Engineer: A phenylalanine sits on a target helix, in a site crowded with arginines. The protein is the ribonuclease P protein component from Actinomycetaceae, and the design is a 63-residue minibinder.

Target sequence: MLPAVNRLRKSGEFARTIRHGRRSGNSLVVVYFDVEDIIDEADLCTKVGFVVGKKVGNSVIRHTVARKLRHVTRELLPNMKPGTVVVRANPDAAHATSQELLTALTNGLKRSRALNAEQP

Starting design: QNGLSPEELLEAMLLNLEKDEAEELFEEALRDGVTPEKIMRIIEDEEDPEMYAAIFEKVLARQ

Here is the predicted structure of the unmutated complex.
Amino acid sequence: MLPAVNRLRKSGEFARTIRHGRRSGNSLVVVYFDVEDIIDEADLCTKVGFVVGKKVGNSVIRHTVARKLRHVTRELLPNMKPGTVVVRANPDAAHATSQELLTALTNGLKRSRALNAEQP
Amino acid sequence: QNGLSPEELLEAMLLNLEKDEAEELFEEALRDGVTPEKIMRIIEDEEDPEMYAAIFEKVLARQ
């Protein structure tokens, strides 16, 4: 599980992020990023949620994909901008390794402008 | 619409929430028109269906 402060917990936030967020897709994932006007500095963090639908596979496959996505997202969190992120798995994610998901997610986050430009 | 059906949203949220957050999620799914039968089928597909069923029964009792 991601840390509690980094989990997208409200269905309305999922819907808003998908509807209004900057969208970036590739063969493995679609990334939506919505920068939030955070009212309180205590909420200056990134909240991430995952959508792994039935097109990806059965329950075992869907939980496996979600676990891999959470794992690789945890490595990326320190470099993500405050706001909400929804990561939707495409059906091909069922066959992807954690490293392939990391690469696809990193690229999707960059294109949706969810990563900080800082770095090195 | 938000690009997810109410059923898809329920399924997604169960992957993202802790078990103690499921009660509010089920209430929301009912408000969005997901039938109790569909919610139970989704619960049966989870890793701990007995626990989710107990939570859902509490939600139904309050409807």
């Amino acid at each position: 599980m991601l840390p509690a402060v980094n989990r997208l917990r409200k269905s309305g936030e999922f819907a808003r992020t998908i509807r209004h967020g900057r969208r970036s897709g590739n063969s493995l994932v679609v990334v939506y990023f919505d920068v939030e006007d955070i009212i309180d500095e205590a909420d200056l963090c990134t909240k991430v949620g995952f959508v792994v639908g039935k097109k990806v596979g059965n329950s075992v496959i869907r939980h496996t994909v979600a676990r891999k996505l959470r794992h690789v997202t945890r490595e990326l969190l320190p470099n993500m901008k405050p706001g909400t992120v929804v990561v939707r798995a495409n059906p091909d994610a069922a066959h992807a390794t954690s490293q392939e998901l990391l690469t696809a997610l990193t690229n999707g986050l960059k294109r949706s402008r969810a990563l900080n430009a800082e770095q090195p | 619409q938000n690009g997810l059906s109410p059923e898809e949203l329920l399924e997604a949220m169960l992957l993202n929430l802790e078990k103690d957050e499921a009660e509010e999620l089920f209430e929301e799914a009912l408000r969005d028109g997901v039938t109790p039968e569909k919610i139970m089928r989704i619960i049966e597909d989870e890793e701990d269906p007995e626990m989710y069923a107990a939570i859902f029964e509490k939600v139904l009792a309050r409807q």

How does the binder meet that ring?

Analyst: Binder Leu9, Met13 and Asn16, all on its first helix, rest against target Phe14. Every structure and change in binding here comes from computation, not measurement.

Engineer: What do N2D and L15M do?

Analyst: The variant is expected to be a stronger binder and becomes the current lead. In the binder's opening loop, Asn2 only grazes the target, whereas Asp2 forms a salt bridge with target Arg23 and hydrogen bonds with Tyr32 and Arg88. On the first helix, Met15 trades target Ala66 for Arg62. A new carboxylate among arginines plausibly helps, though neither replacement is tested alone.

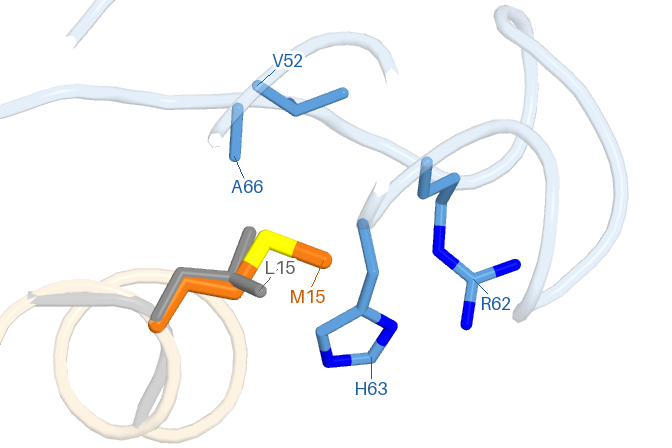
L15M beside target Val52, Arg62, His63 and Ala66, with the old side chain gray, the new one orange and target residues blue. Throughout, dashed lines are the polar contacts of just the one model drawn; a bond that most other predictions lack is treated as absent in the text.

Engineer: What about L4E, L9S, E11D and E47Y?

Analyst: The predicted effect is strongly negative. No reliable bound arrangement emerges, so the new contacts are unknown. In the current lead, binder Leu4 lies against target Ile18 and Val51, and a charge would probably suit that greasy patch poorly, but any of the replacements could contribute.

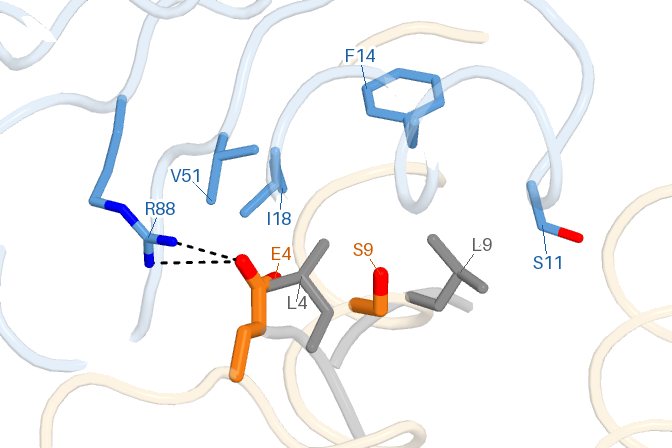
L4E and L9S near target Ser11, Phe14, Ile18, Val51 and Arg88.

Engineer: How do E18L, K38T, E46Q and D48E fare?

Analyst: They are computed to be unfavorable. Binder loop residue 18 still touches target Arg7 but loses its complementary charge, and Gln46 gives up the hydrogen bond Glu46 makes to target His63. Binder Asn16 also slips off Phe14. Positions 38 and 48 make no lasting contact either way.

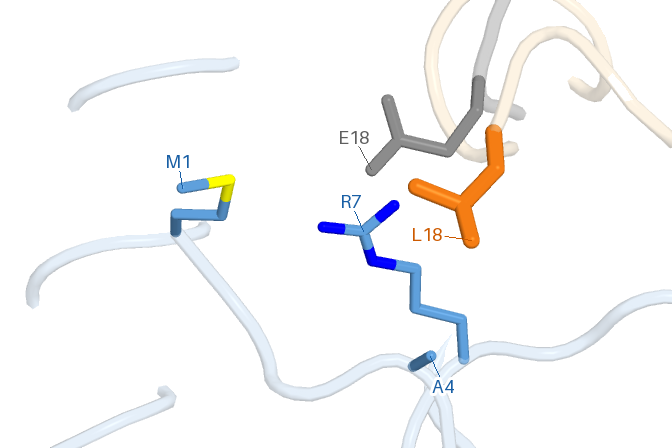
E18L with target Met1, Ala4 and Arg7.

Engineer: And D2N, M13L, E18D and E47D?

Analyst: Expect a much weaker binder. Asn2 loses the links Asp2 makes to target Arg23, Tyr32 and Arg88. Binder Leu13 keeps Ser11 and Phe14 but, being shorter than methionine, misses Arg9 and Lys10. These losses seem to outweigh a new salt bridge from binder Asp18 to Arg7, while Asp47 stays against His63.

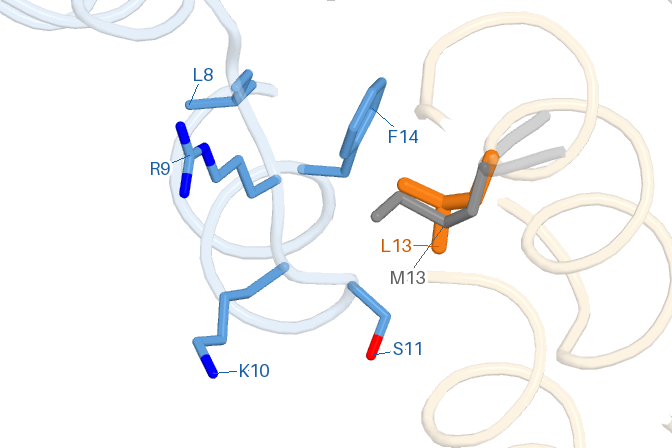
M13L among target Leu8, Arg9, Lys10, Ser11 and Phe14.

Engineer: What follows from G3E, L17V and E23S?

Analyst: The predicted effect is positive, making this the current lead. Binder Gly3 has no side chain to offer, but Glu3 pairs with target Arg19, the likeliest source of the gain. Loop residue Val17 rests on target Arg9 as leucine does, and binder Ser23 stays clear of the target. Binder Met15 loses touch with Val52.

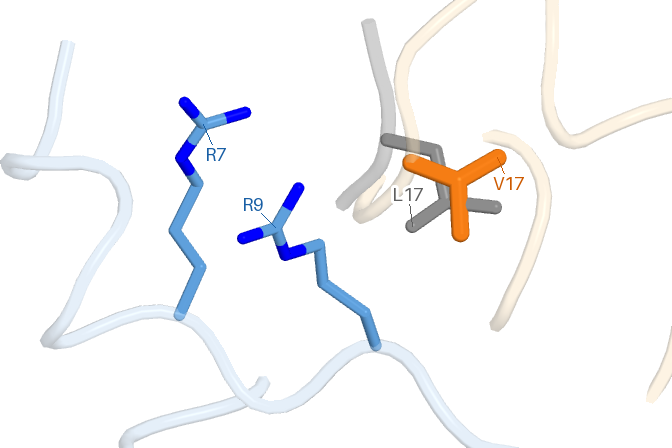
L17V next to target Arg7 and Arg9.

Engineer: On that design, what do E11D and D48E do?

Analyst: The pair is computed to be favorable and is carried forward. Shortening the acid at binder position 11, on the first helix, switches its salt bridge from target Lys54 to Arg62. Arginine's flat guanidinium group may be the better partner for it. Glu48 makes no steady contact, although an indirect effect remains possible.

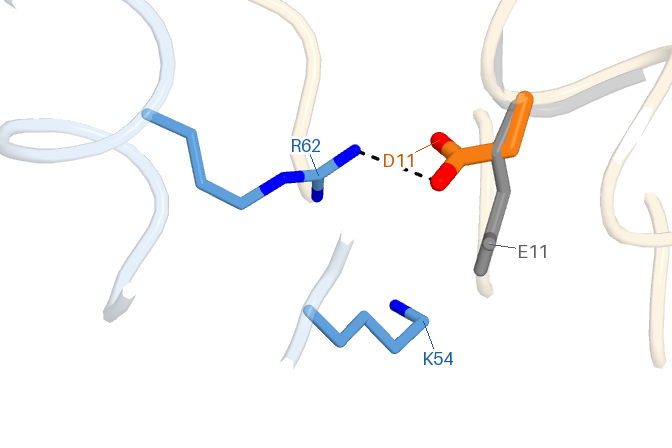
E11D with target Lys54 and Arg62.

Engineer: How about L9S, L25H, D45E and E46H?

Analyst: This variant is expected to be a stronger binder and takes over as the current lead. On the binder's second helix, His25 hydrogen bonds to the backbone of target Arg9, which Leu25 does not reach, and Glu21 and Glu24 gain salt bridges to Arg7 and Lys10. Binder His46 settles against His63. Together these apparently outweigh the losses, including Ser9 leaving Phe14 and Glu45 dropping the bridge to Arg62.

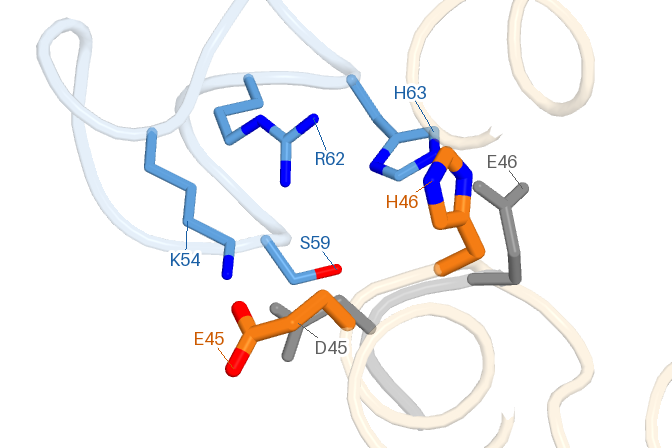
D45E and E46H near target Lys54, Ser59, Arg62 and His63.

Engineer: What happens with D2N, S9L and E18G?

Analyst: Here the predicted effect is negative. Binder Asn2 keeps only the backbone hydrogen bond to target Arg88, again pointing to the value of Asp2's charge. Leu9 regains some contact with Ser11, but Gly18 makes none that lasts. Elsewhere, binder Met15 loses its hydrogen bond to Arg70, and Glu21 its bridge to Arg7.

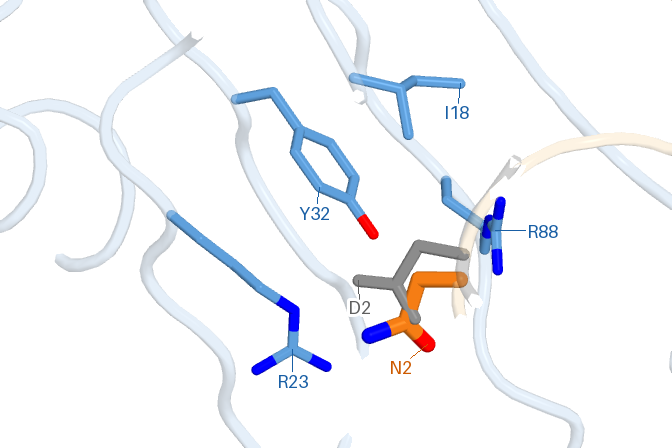
D2N beside target Ile18, Arg23, Tyr32 and Arg88.

Engineer: And E3N, E18F, E45Y and E47A?

Analyst: The result is expected to be a weaker binder. Binder Phe18 and Tyr45 add packing, against target Arg9 and Arg62 among others. However, Asn3 loses the salt bridge to Arg19, Ala47 the one to Arg67, and Glu21 the one to Arg7. Extra bulk seems a poor exchange for so much charge pairing.

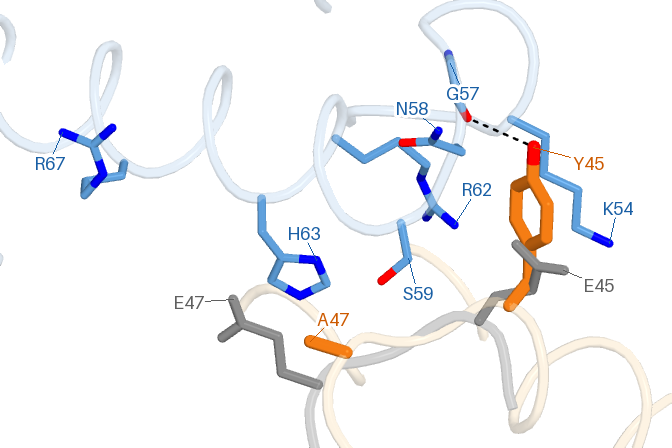
E45Y and E47A with target Lys54, Gly57, Asn58, Ser59, Arg62, His63 and Arg67.

Engineer: What do L4Q and E47T give?

Analyst: They are computed to be unfavorable. Polar Gln4 keeps target Ile18 but loses Val51, and binder loop residue Thr47 keeps His63 but cannot form a salt bridge with Arg67. Binder Asn16 also leaves Gly49. Either replacement could explain the decline.

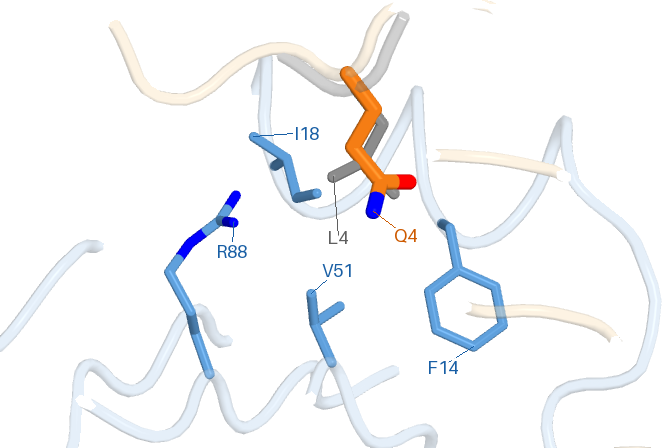
L4Q near target Phe14, Ile18, Val51 and Arg88.

Engineer: What about L4A with E21Q?

Analyst: The predicted effect is large and negative. Binder Ala4 is too small to reach target Ile18 and Val51. Neutral Gln21 touches Arg9 but forfeits the salt bridges to it and to Arg7. Binder Glu18 picks up Arg7, while Glu24 lets go of Lys10.

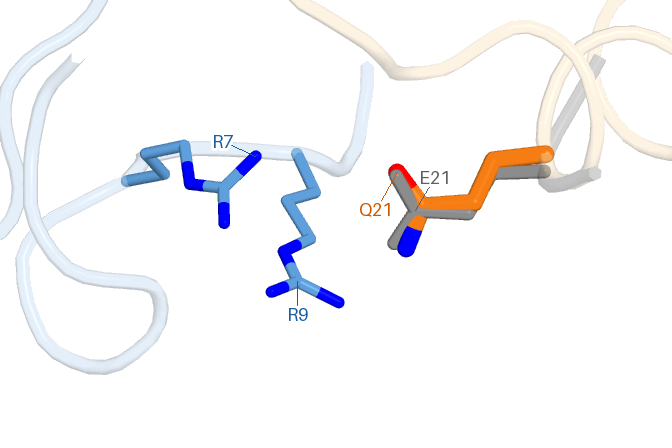
E21Q facing target Arg7 and Arg9.

Engineer: And L4H with E21D?

Analyst: That pair is computed to be highly unfavorable. His4 makes no lasting contact, and nearby binder Asp2 loses target Arg23 and Tyr32, suggesting that Leu4 helps seat the opening loop. Asp21 keeps the charge but, with its shorter reach, only brushes Arg9.

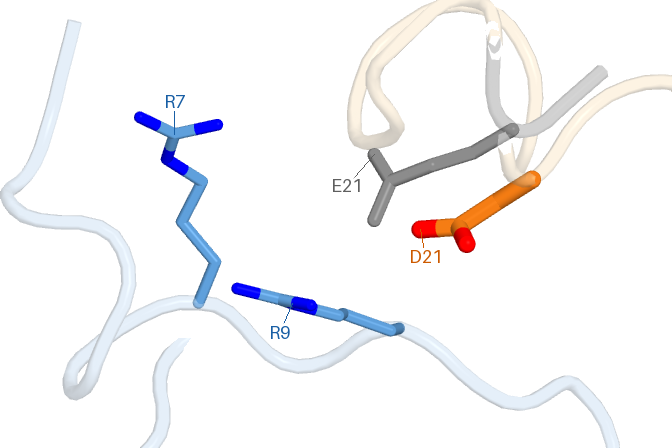
E21D alongside target Arg7 and Arg9.

Engineer: How do E3G and N16Q turn out?

Analyst: The variant is expected to be a far weaker binder. Gly3 surrenders the bridge to target Arg19. Binder Asn16 hydrogen bonds to the backbone of Phe50 in a target strand, whereas the longer Gln16 bonds to Arg7, Leu8 and Val48 instead. Binder Met15 loses Arg62 and Arg70, and His46 loses His63, so the extra length may shift the binder's seating.

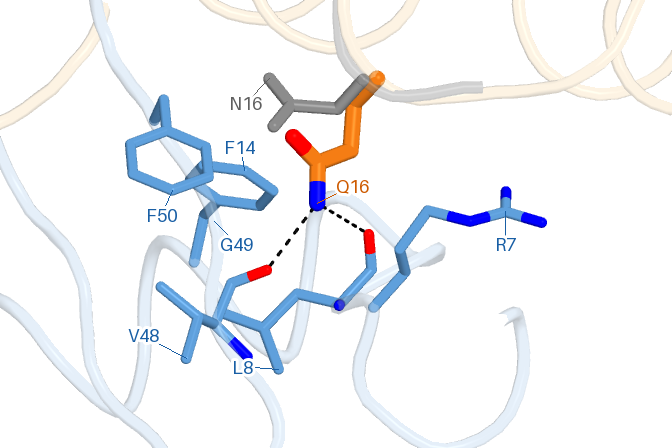
N16Q among target Arg7, Leu8, Phe14, Val48, Gly49 and Phe50.

Engineer: What is the effect of D11K and E21M?

Analyst: It is predicted to be sharply negative. Binder Lys11 loses the bridge to target Arg62 and probably meets repulsion from this positive surface. Met21 lies against Arg9 without charge pairing. Binder Glu18 takes up Arg7, but His46 comes off His63.

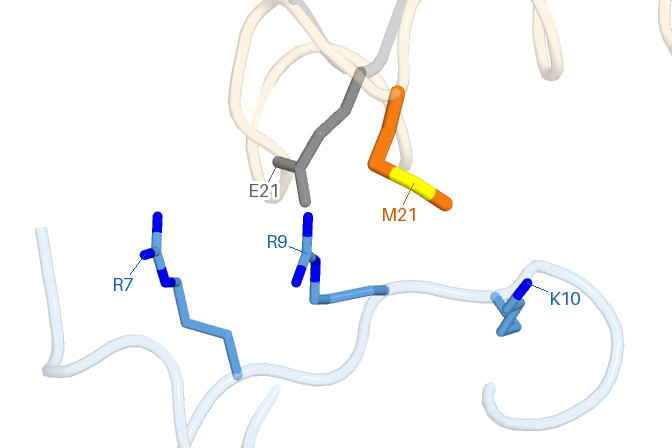
E21M with target Arg7, Arg9 and Lys10.

Engineer: And E21F with E45Q?

Analyst: Together they are computed to be about neutral, so the current lead stays. Binder Phe21 rests on target Arg9, and Glu18 now bridges to both Arg7 and Arg9, perhaps standing in for the lost acid. Gln45, on the third helix, keeps the backbone hydrogen bond to Ser59. Glu21 therefore looks replaceable, and the larger drops seen when it changes may owe much to the accompanying replacements at positions 4 and 11.

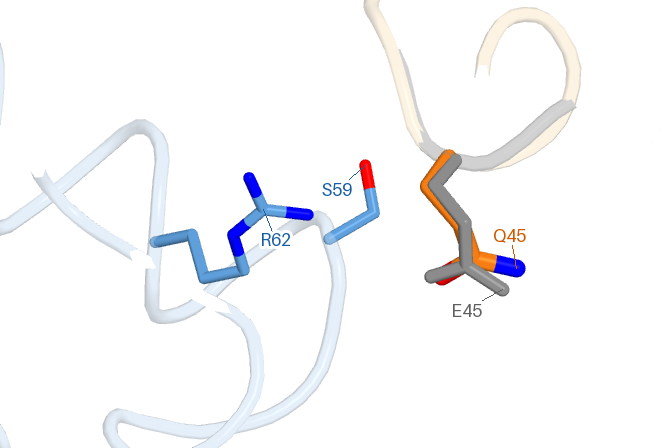
E45Q near target Ser59 and Arg62.

Engineer: What do S9Q and M13T do?

Analyst: A weaker binder is expected. Binder Gln9 gains packing against target Ser11 and Phe14, but short, branched Thr13 loses the contacts Met13 makes with those residues and Lys10. That loss probably dominates, even though binder Ala12 regains Val51 and Glu18 pairs with Arg7.

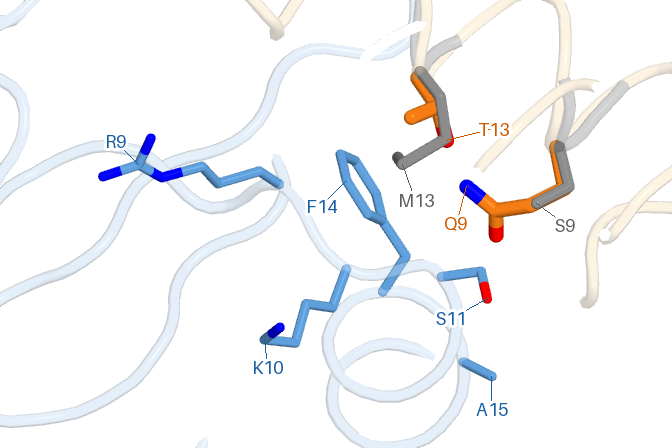
M13T and S9Q beside target Arg9, Lys10, Ser11, Phe14 and Ala15.

Engineer: Which design comes out best overall?

Analyst: The one carrying N2D, G3E, L9S, E11D, L15M, L17V, E23S, L25H, D45E, E46H and D48E. It is expected to be a much stronger binder than the start, and its interface is predicted with confidence.

Final design: QDELSPEESLDAMLMNVEKDEASEHFEEALRDGVTPEKIMRIIEEHEEPEMYAAIFEKVLARQ

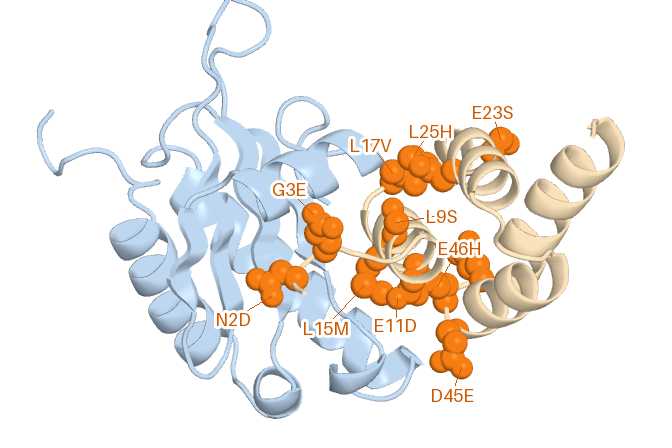
The final complex, with the target pale blue, the binder pale orange and side chains that differ from the start as orange spheres.

Engineer: So what does this target want from a binder?

Analyst: The predictions favor well-placed acids around a few close-fitting side chains, though every variant combines replacements, so individual roles are inferred. Binder Asp2, Glu3, Asp11 and Glu47 pair with target Arg23, Arg19, Arg62 and Arg67, respectively. Target Arg7 and Arg9 appear to want an acid too, from binder Glu21 or possibly Glu18.

Between those charges, the predictions favor binder Leu4 on target Ile18 and Val51, a long Met13 over Phe14, and a compact Asn16 bonding to the Phe50 backbone. Binder Met15 and His46 cover target His63, and His25 bonds to the Arg9 backbone. They disfavor a small or polar residue at binder position 4, a shorter one at 13, a longer one at 16, a positive charge at 11, and giving up a salt bridge that no neighboring acid can take over.